The target is adenylate kinase from unclassified Lentisphaerota.

Target sequence: MAIYVLLGPPGGGKGTLAKLLRERFGYLHISTGDILREEVRRETPLGRQVRDCMGRGALVPDELVGAVVAARLAEDEIRRRGCFLDGFPRTLVQARLFERLLAEAGLALDRVILMATDDVDRLIKRLTGRRVCGQCRAVCNLVYSPPRQPGRCDHCGGPLEQRGDDTEPTARERLRVYAEQTEPLVRFYEERGLLLRLDAAREGLELLSEVSLALGLS

Starting minibinder sequence: MTLKEELDYLVNNPPDPEDAPKAQLRIAKLLALLGMTEDEAEDYAEKMYKALLKDPKIKEKFTDEQIQSFKNQAPDMFEVFQADPELMKYF

In silico complex, binder last:
């Protein structure tokens, strides 16, 4: 059984990677939101606590989120199929908590996958290529999922707009901030020999090939 | 006010501290209703985080760690509502 954690900036290809790994290798892609939703739906004791917090508009404590994640990862389906976990941990504090909770459950991470790149300009091109329909809010990307007609939404024909925060200077700053905020988390897992870097600028077959080689999958 | 205008307002205008968790939950609902992607939801969470860090009233009531928790939970709540709209009835 393999448990992987996905790390990477917004727009850094985590969703694409998770989709490829699910389709090619049968791993479950599990987000923190999926786990929280399932616990609430099943009305477990932990799920009731989460529901009560959310229903009152209160913050869900990190300890409760961590306990819900660890309980899900201990289930037989996850043990049989393996998974990629997305959305937790996001901070060093959460990572230390997660390590403790996994150990208490008799589990351990196999790898922490960081979507990163030395080719920042390619990643910026992907981030700055996002467009959103002003009428129906459908999303496309001028590079990776371009509209059939320039400037027009494939869904409703409305005008495509770039969000103000998707400009190149803003996108560069977001990547810089992400790297600074995640450095302690990355160092924590690197020191444990768990960190695996994948090139966020790669896509499709190149990304699939890189991840398959790095994880020893076929 | 459209859903998009409400989203932009909430993200750029920190609420009174007592309402910060409710505002986070409302942002997550709006992102789901607007059909945003996971990456877009994380971008909006980052904007909210920056706005909260700049607001003296928020900083007086919450530690930086608590403010980061608001940021971290917004994408999770977005995914809950996106995957199962019926759960919105609880919130």
């Amino acid at each position: 059984m393999a448990i992987y954690v996905l790390l990477g900036p917004p727009g850094g290809g985590k969703g694409t990677l998770a989709k490829l790994l699910r389709e090619r290798f049968g791993y479950l892609h599990i987000s923190t939101g999926d786990i929280l939703r399932e616990e609430v739906r099943r009305e477990t004791p932990l799920g009731r606590q989460v529901r009560d917090c959310m229903g009152r508009g209160a913050l869900v404590p990190d300890e409760l989120v961590g306990a819900v994640v660890a309980a899900r990862l201990a289930e037989d389906e996850i043990r049989r199929r393996g998974c990629f976990l997305d959305g937790f941990p996001r901070t060093l504090v959460q990572a230390r908590l997660f390590e403790r909770l996994l150990a208490e459950a008799g589990l351990a991470l196999d790898r922490v996958i960081l979507m990163a790149t030395d080719d920042v300009d390619r990643l910026i091109k992907r981030l700055t290529g996002r467009r959103v329909c002003g009428q129906c809010r459908a999303v496309c990307n001028l590079v990776y999922s371009p509209p059939r007609q320039p400037g027009r939404c494939d869904h409703c024909g409305g005008p495509l707009e770039q969000r103000g925060d998707d400009t190149e200077p803003t996108a560069r700053e977001r990547l810089r901030v992400y790297a600074e905020q995640t450095e302690p988390l990355v160092r924590f897992y690197e020191e444990r020999g768990l960190l695996l870097r994948l090139d966020a600028a790669r896509e499709g077959l190149e990304l699939l090939s890189e991840v398959s080689l790095a994880l020893g999958l076929s | 006010m459209t859903l998009k205008e409400e989203l932009d307002y909430l993200v750029n205008n920190p609420p009174d501290p007592e309402d910060a968790p409710k505002a986070q939950l409302r942002i997550a609902k709006l992102l789901a209703l607007l059909g945003m992607t996971e990456d877009e939801a994380e971008d909006y969470a980052e904007k909210m985080y920056k706005a909260l860090l700049k607001d003296p009233k928020i900083k007086e009531k919450f530690t930086d760690e608590q403010i980061q928790s608001f940021k971290n939970q917004a994408p999770d709540m977005f995914e809950v509502f996106q995957a199962d709209p019926e759960l919105m009835k609880y919130f």

Every structure and binding effect described here was predicted by computation, not measured.

## Mutant 1: position 80

Val80 to Arg in the binder: a worse binder, by prediction. Val80, in helix 5, had rested against the target's Gly33 and Arg37, and the mutant could not be placed reliably on the target. A long, positive side chain probably suited neither the space nor the neighboring arginine.

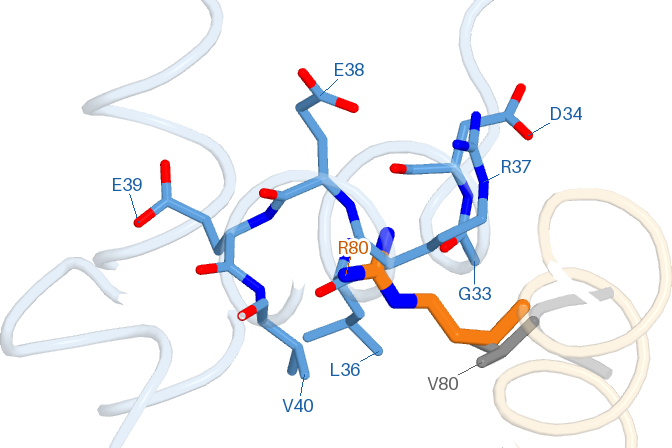
Val80 to Arg, overlaid on the earlier pose near the target's Gly33 and Arg37, with the old side chain gray, the new one orange and target residues blue. These views use one predicted model apiece and draw its polar contacts as dashes; only those that persist from model to model count as bonds in the text.

## Mutant 2: positions 34, 49 and 79

After Leu34 to Gln, Tyr49 to Phe and Glu79 to Arg, the binder showed a predicted loss in affinity relative to the running best, still the starting design. No dependable binding mode emerged. Leu34 had made no lasting target contact, Tyr49 had grazed the target's Gln181, and Glu79 had hydrogen-bonded to its Ser31. Reversing the charge at 79 was a plausible cause, though it was not tested separately.

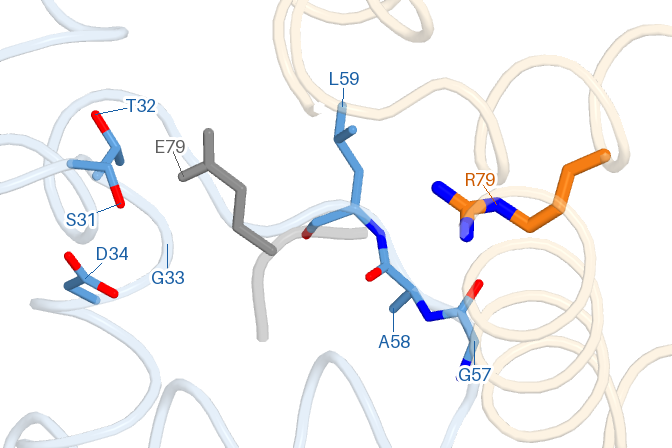
Glu79 to Arg, overlaid on the earlier pose near the target's Ser31, Gly33 and Asp34.

## Mutant 3: positions 39, 42 and 79

With Asp39 to Gly, Glu42 to Gln and Glu79 to Ile, the running best was expected to remain the better binder. The mutant's placement was uncertain. In helix 3, Asp39 had brushed the target's Pro10, Gly11 and Arg130, while Glu42 had leaned on Pro10. Three acids disappeared together, which may have mattered against an arginine-rich surface, and glycine can also loosen a helix.

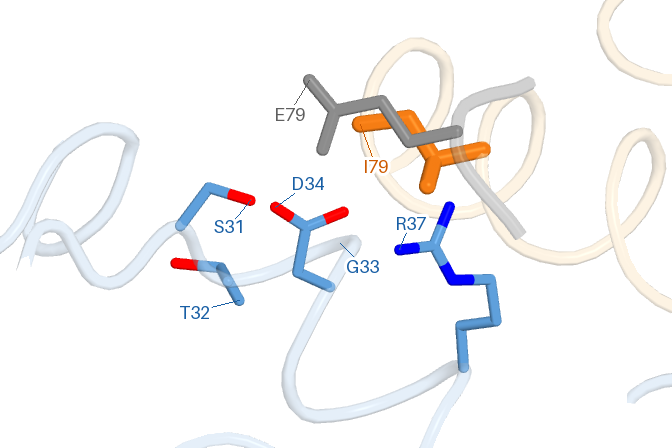
Glu79 to Ile, with the target's Ser31, Gly33 and Arg37.

## Mutant 4: position 76

The Asp76 to Tyr mutant was compared with the running best, and its predicted binding was judged far better. Asp76, in helix 5, had touched the target's Thr32 and formed a salt bridge with its Arg90. Tyrosine stayed against both, reached the target's Leu36 and Gly87, and hydrogen-bonded to the Gly87 backbone. The binder's Phe91 also gained contact with the target's Arg51.

A ring that filled space while offering a polar tip was apparently worth more than the salt bridge it replaced. This mutant became the running best.

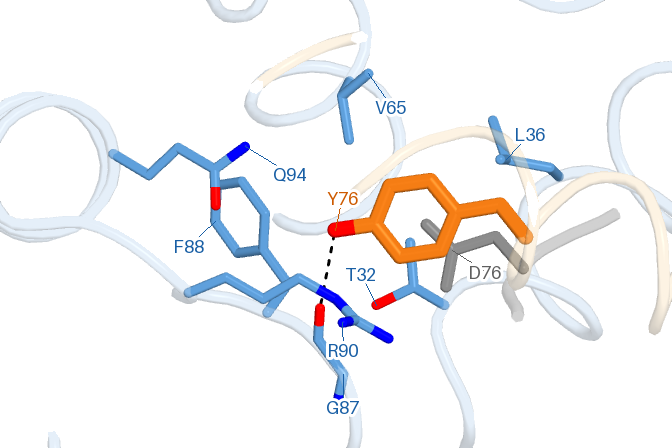
Asp76 to Tyr, among the target's Thr32, Leu36, Gly87 and Arg90.

## Mutant 5: positions 35, 43 and 79

When Gly35 to Gln, Asp43 to His and Glu79 to Gln were modeled, the complex was destabilized. Position 35 only skimmed the target's Arg137, before and after. Asp43 had formed a salt bridge with the target's Arg174, despite lying near its like-charged Asp165, whereas histidine merely rested on Arg174. Gln79 still touched the target's Gly33 but lacked the glutamate's hydrogen bonds to Ser31 and the Gly33 backbone. These lost polar links may have outweighed some new packing elsewhere.

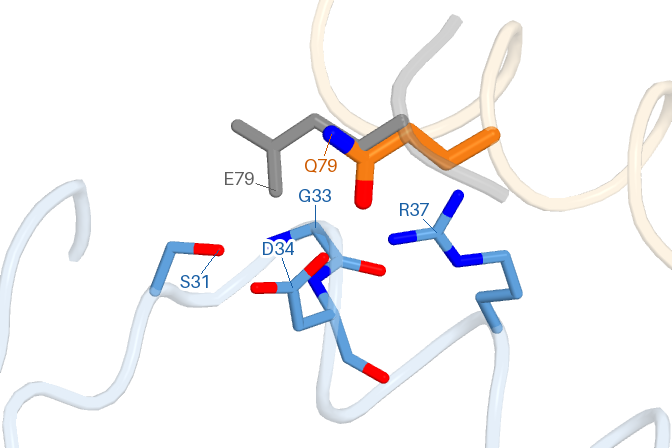
Glu79 to Gln, beside the target's Ser31 and Gly33.

## Mutant 6: positions 22, 42 and 76

Lys22 to Tyr, Glu42 to Pro and Tyr76 to Leu: a far worse binder in the prediction. No convincing complex formed. Lys22 had touched the target's Gly57, and Glu42 had been paired with its Arg90 in the running best. Proline removed that charge and risked bending helix 3, while leucine lacked the reach and hydroxyl of Tyr76. Either could have contributed.

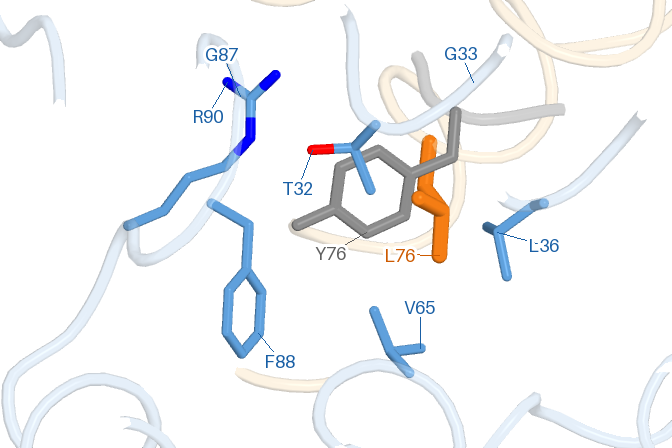
Tyr76 to Leu, among the target's Thr32, Leu36, Gly87 and Arg90.

## Mutant 7: position 46

After Glu46 to Gln, the binder's computed affinity fell below that of the running best. Glu46, in helix 3, had hydrogen-bonded to the target's Gln181, but glutamine only brushed Gln181 and Val177. The binder's Gln73 also lost its packing against the target's Val60. Because the two side chains are almost the same size, the charged carboxylate, a stronger hydrogen-bond acceptor, seemed to be what counted.

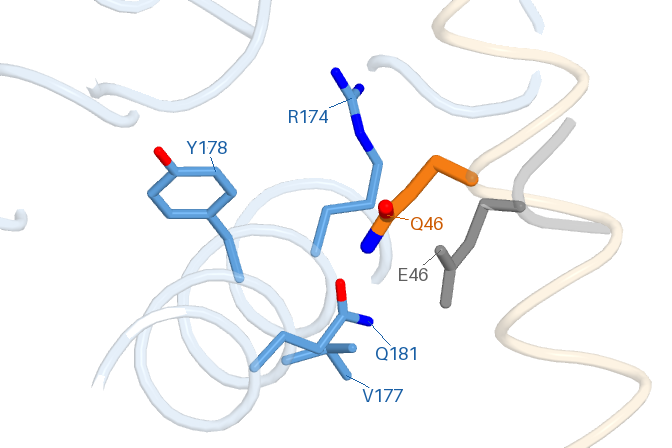
Glu46 to Gln, near the target's Val177 and Gln181.

## Mutant 8: positions 42, 71 and 84

With Glu42 to Asp, Lys71 to Glu and Asp84 to Asn, the running best was predicted to be by far the better binder. The mutant found no well-defined position. Glu42 and Asp84 had formed salt bridges with the target's Arg90 and Arg41, respectively, and Lys71 had hydrogen-bonded to its Gln181. Shortening one acid, neutralizing another and reversing the lysine's charge put all those links at risk.

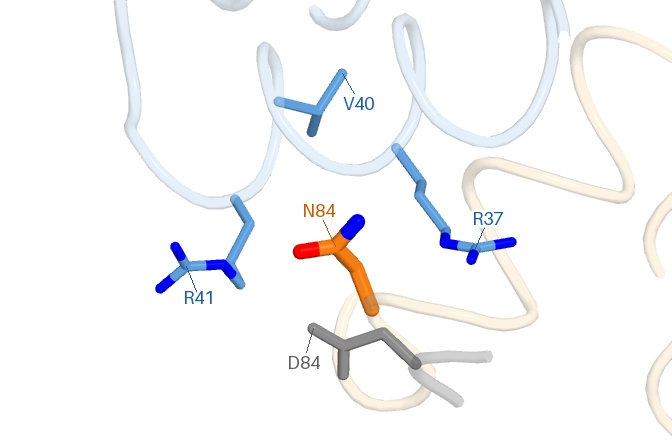
Asp84 to Asn, near the target's Arg37 and Arg41.

## Mutant 9: positions 42, 43 and 73

The mutant carrying Glu42 to Ile, Asp43 to Leu and Gln73 to Arg was judged far worse in predicted binding. Its orientation on the target was unresolved. Hydrophobic side chains could not replace the salt bridges to the target's Arg90 and Arg174, and arginine may have fitted poorly where Gln73 had hydrogen-bonded to the backbone of the target's Val60.

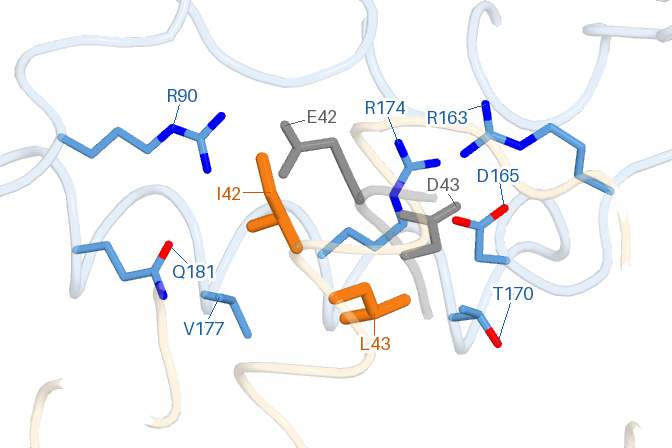
Asp43 to Leu and Glu42 to Ile, near the target's Arg90, Asp165 and Arg174.

## Mutant 10: position 79

When Glu79 to Tyr was modeled, the stability of the complex was about unchanged. The ring lay against the target's Thr32 and Gly33, giving up the hydrogen bonds to Ser31 and Gly33. Elsewhere, the binder's Tyr76 gained a hydrogen bond to the target's Gln94, while its Asp39 lost a salt bridge to the target's Arg130. Gains and losses seemed to cancel, showing that glutamate was dispensable here. The mutation was not kept at this stage.

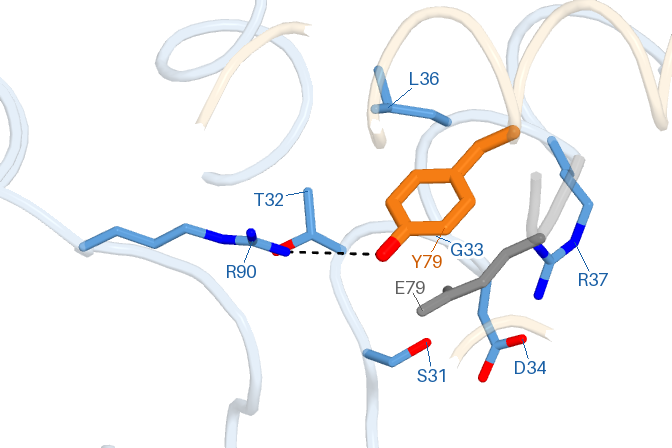
Glu79 to Tyr, beside the target's Ser31, Thr32 and Gly33.

## Mutant 11: position 38

Glu38 to Asp: a worse predicted binder. Glu38, in helix 3, had sat near the like-charged Asp86 of the target, and the shorter aspartate made no persistent contact. Easing that repulsion might have been expected to help. The binder's Glu42 did lose its packing on the target's Pro10, but the contacts offered no clear explanation.

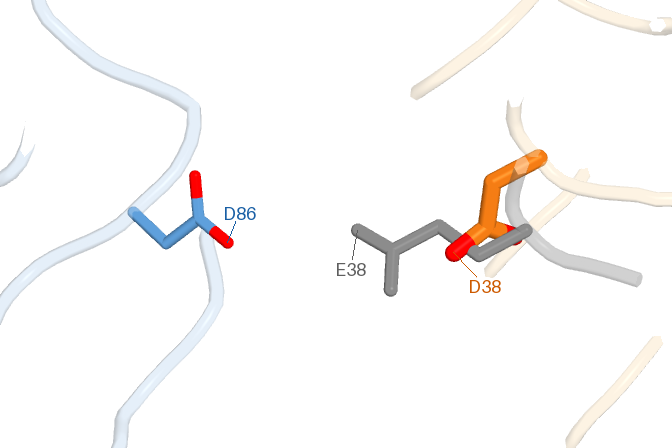
Glu38 to Asp, with the target's Asp86.

## Mutant 12: positions 38, 39 and 42

After Glu38 to Pro, Asp39 to Tyr and Glu42 to Arg, the binder showed a large predicted loss in affinity. It could not be positioned with any certainty. In the running best, Asp39 had hydrogen-bonded to the backbone of the target's Gly11 and paired with its Arg130. Removing that acid, and putting a positive charge where Glu42 had met the target's Arg90, probably spoiled the charge match. Proline may also have disturbed helix 3.

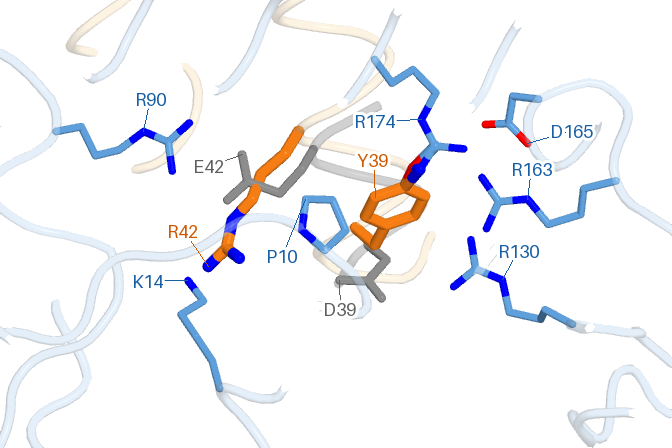
Asp39 to Tyr and Glu42 to Arg, near the target's Pro10, Arg90 and Arg130.

## Mutant 13: position 70

With Phe70 to Trp, the running best was expected to stay the stronger binder. Both rings, in helix 5, rested on the target's Leu59, so the extra bulk found no new partner. Some packing appeared elsewhere, including the binder's Phe81 against the target's Met54, and the contacts did not account for the loss.

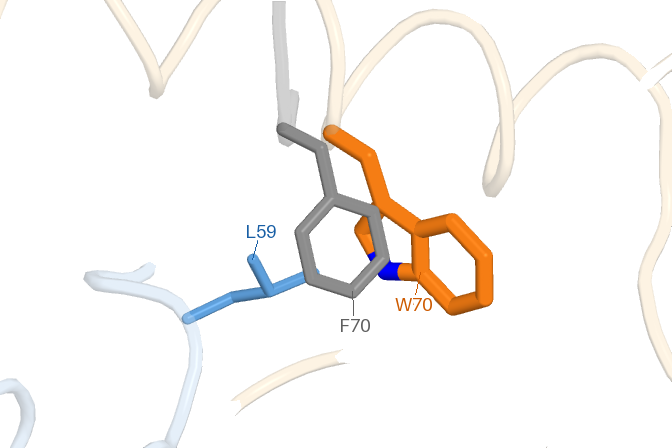
Phe70 to Trp, against the target's Leu59.

## Mutant 14: positions 38, 77 and 79

The mutant combining Glu38 to Asp, Met77 to Phe and Glu79 to Tyr was judged far better than the running best in predicted binding. The binder shifted on the target. Met77 had touched the target's Met54, and phenylalanine added its Val60. Tyr79 traded the glutamate's hydrogen bonds for packing along the target's Thr32, Gly33, Leu36 and Arg37. Asp38 formed a salt bridge with that Arg37, although it lay near the target's Asp34. The binder's Glu46 now paired with the target's Arg90, while Asp39 lost its bridge to the target's Arg130.

Alone, Asp38 had been unfavorable and Tyr79 neutral. Phe77 was never tried alone, so the gain could have come from it or from the three working together in the shifted pose. All three were carried into the new running best.

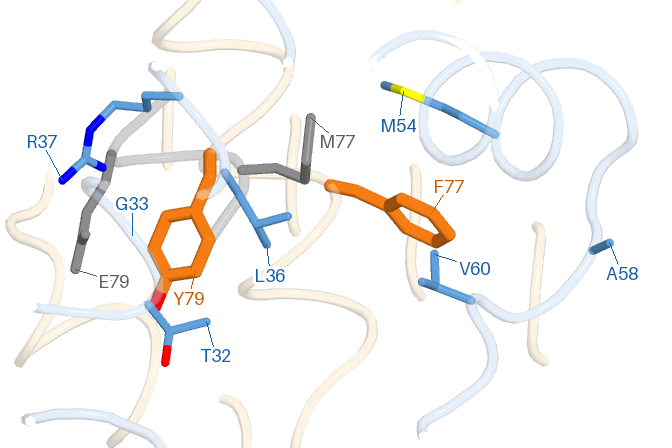
Glu79 to Tyr and Met77 to Phe, with the target's Thr32, Leu36, Arg37, Met54 and Val60.

## Mutant 15: positions 21, 36 and 75

When Pro21 to Thr, Met36 to Phe and Pro75 to Leu were modeled, the complex was destabilized. Pro21, in helix 2, had rested on the target's Leu59, a contact threonine did not keep. Phe36, in a loop, reached the target's Arg137 where methionine had had no regular partner. Position 75 only grazed the target's Arg90 either way. The binder's Leu25 also left the target's Met54, so weaker hydrophobic packing may have explained the loss.

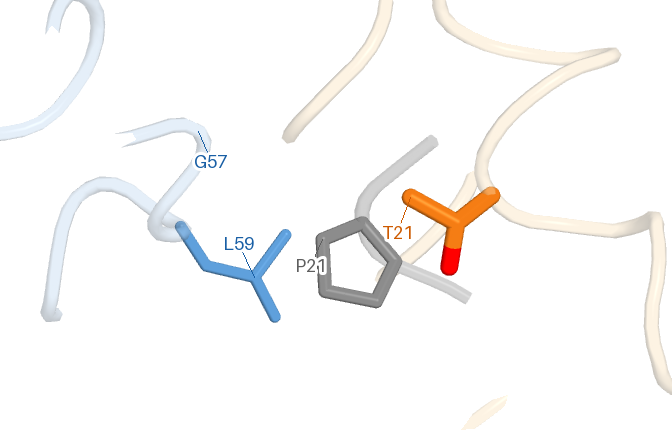
Pro21 to Thr, near the target's Gly57 and Leu59.

## What the target wants

The best design was mutant 14, predicted to bind far better than the start. It carried Glu38 to Asp, Asp76 to Tyr, Met77 to Phe and Glu79 to Tyr.

Final sequence: MTLKEELDYLVNNPPDPEDAPKAQLRIAKLLALLGMTDDEAEDYAEKMYKALLKDPKIKEKFTDEQIQSFKNQAPYFFYVFQADPELMKYF

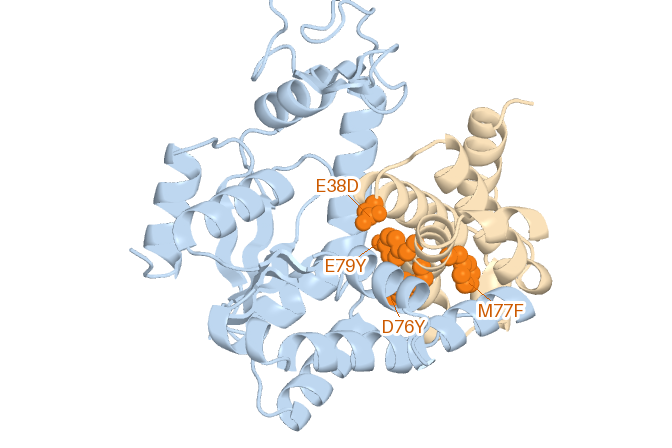
The final complex, with the target pale blue, the binder pale orange and the side chains that differ from the start as orange spheres.

The predictions favored aromatic side chains along binder helix 5. Tyr76 had the clearest support, finally lying against the target's Leu36, Val60 and Val65 and hydrogen-bonding to its Gln94. Phe77 and Tyr79, favored in combination with Asp38, covered the target's Met54 and Val60 and its stretch from Thr32 to Arg37. Around them, the binder's compact Val80 met the target's Val40 and Met54, while Pro21 and Phe70 rested on the target's Leu59.

The predictions also favored acids facing the target's arginines: Asp38 with Arg37, Glu40 with Arg163, Asp43 with Arg174, Glu46 with Arg90 and Asp84 with Arg51. The binder's Lys71 and Gln73 supplied hydrogen bonds to the target's Gln181 and Val60 backbone, respectively.

They disfavored arginine at binder position 80, tryptophan at 70 and glutamine at 46. Mutants that replaced Glu42 or Asp43, or put proline into helix 3, also fared worse, although each carried other mutations that could share the blame.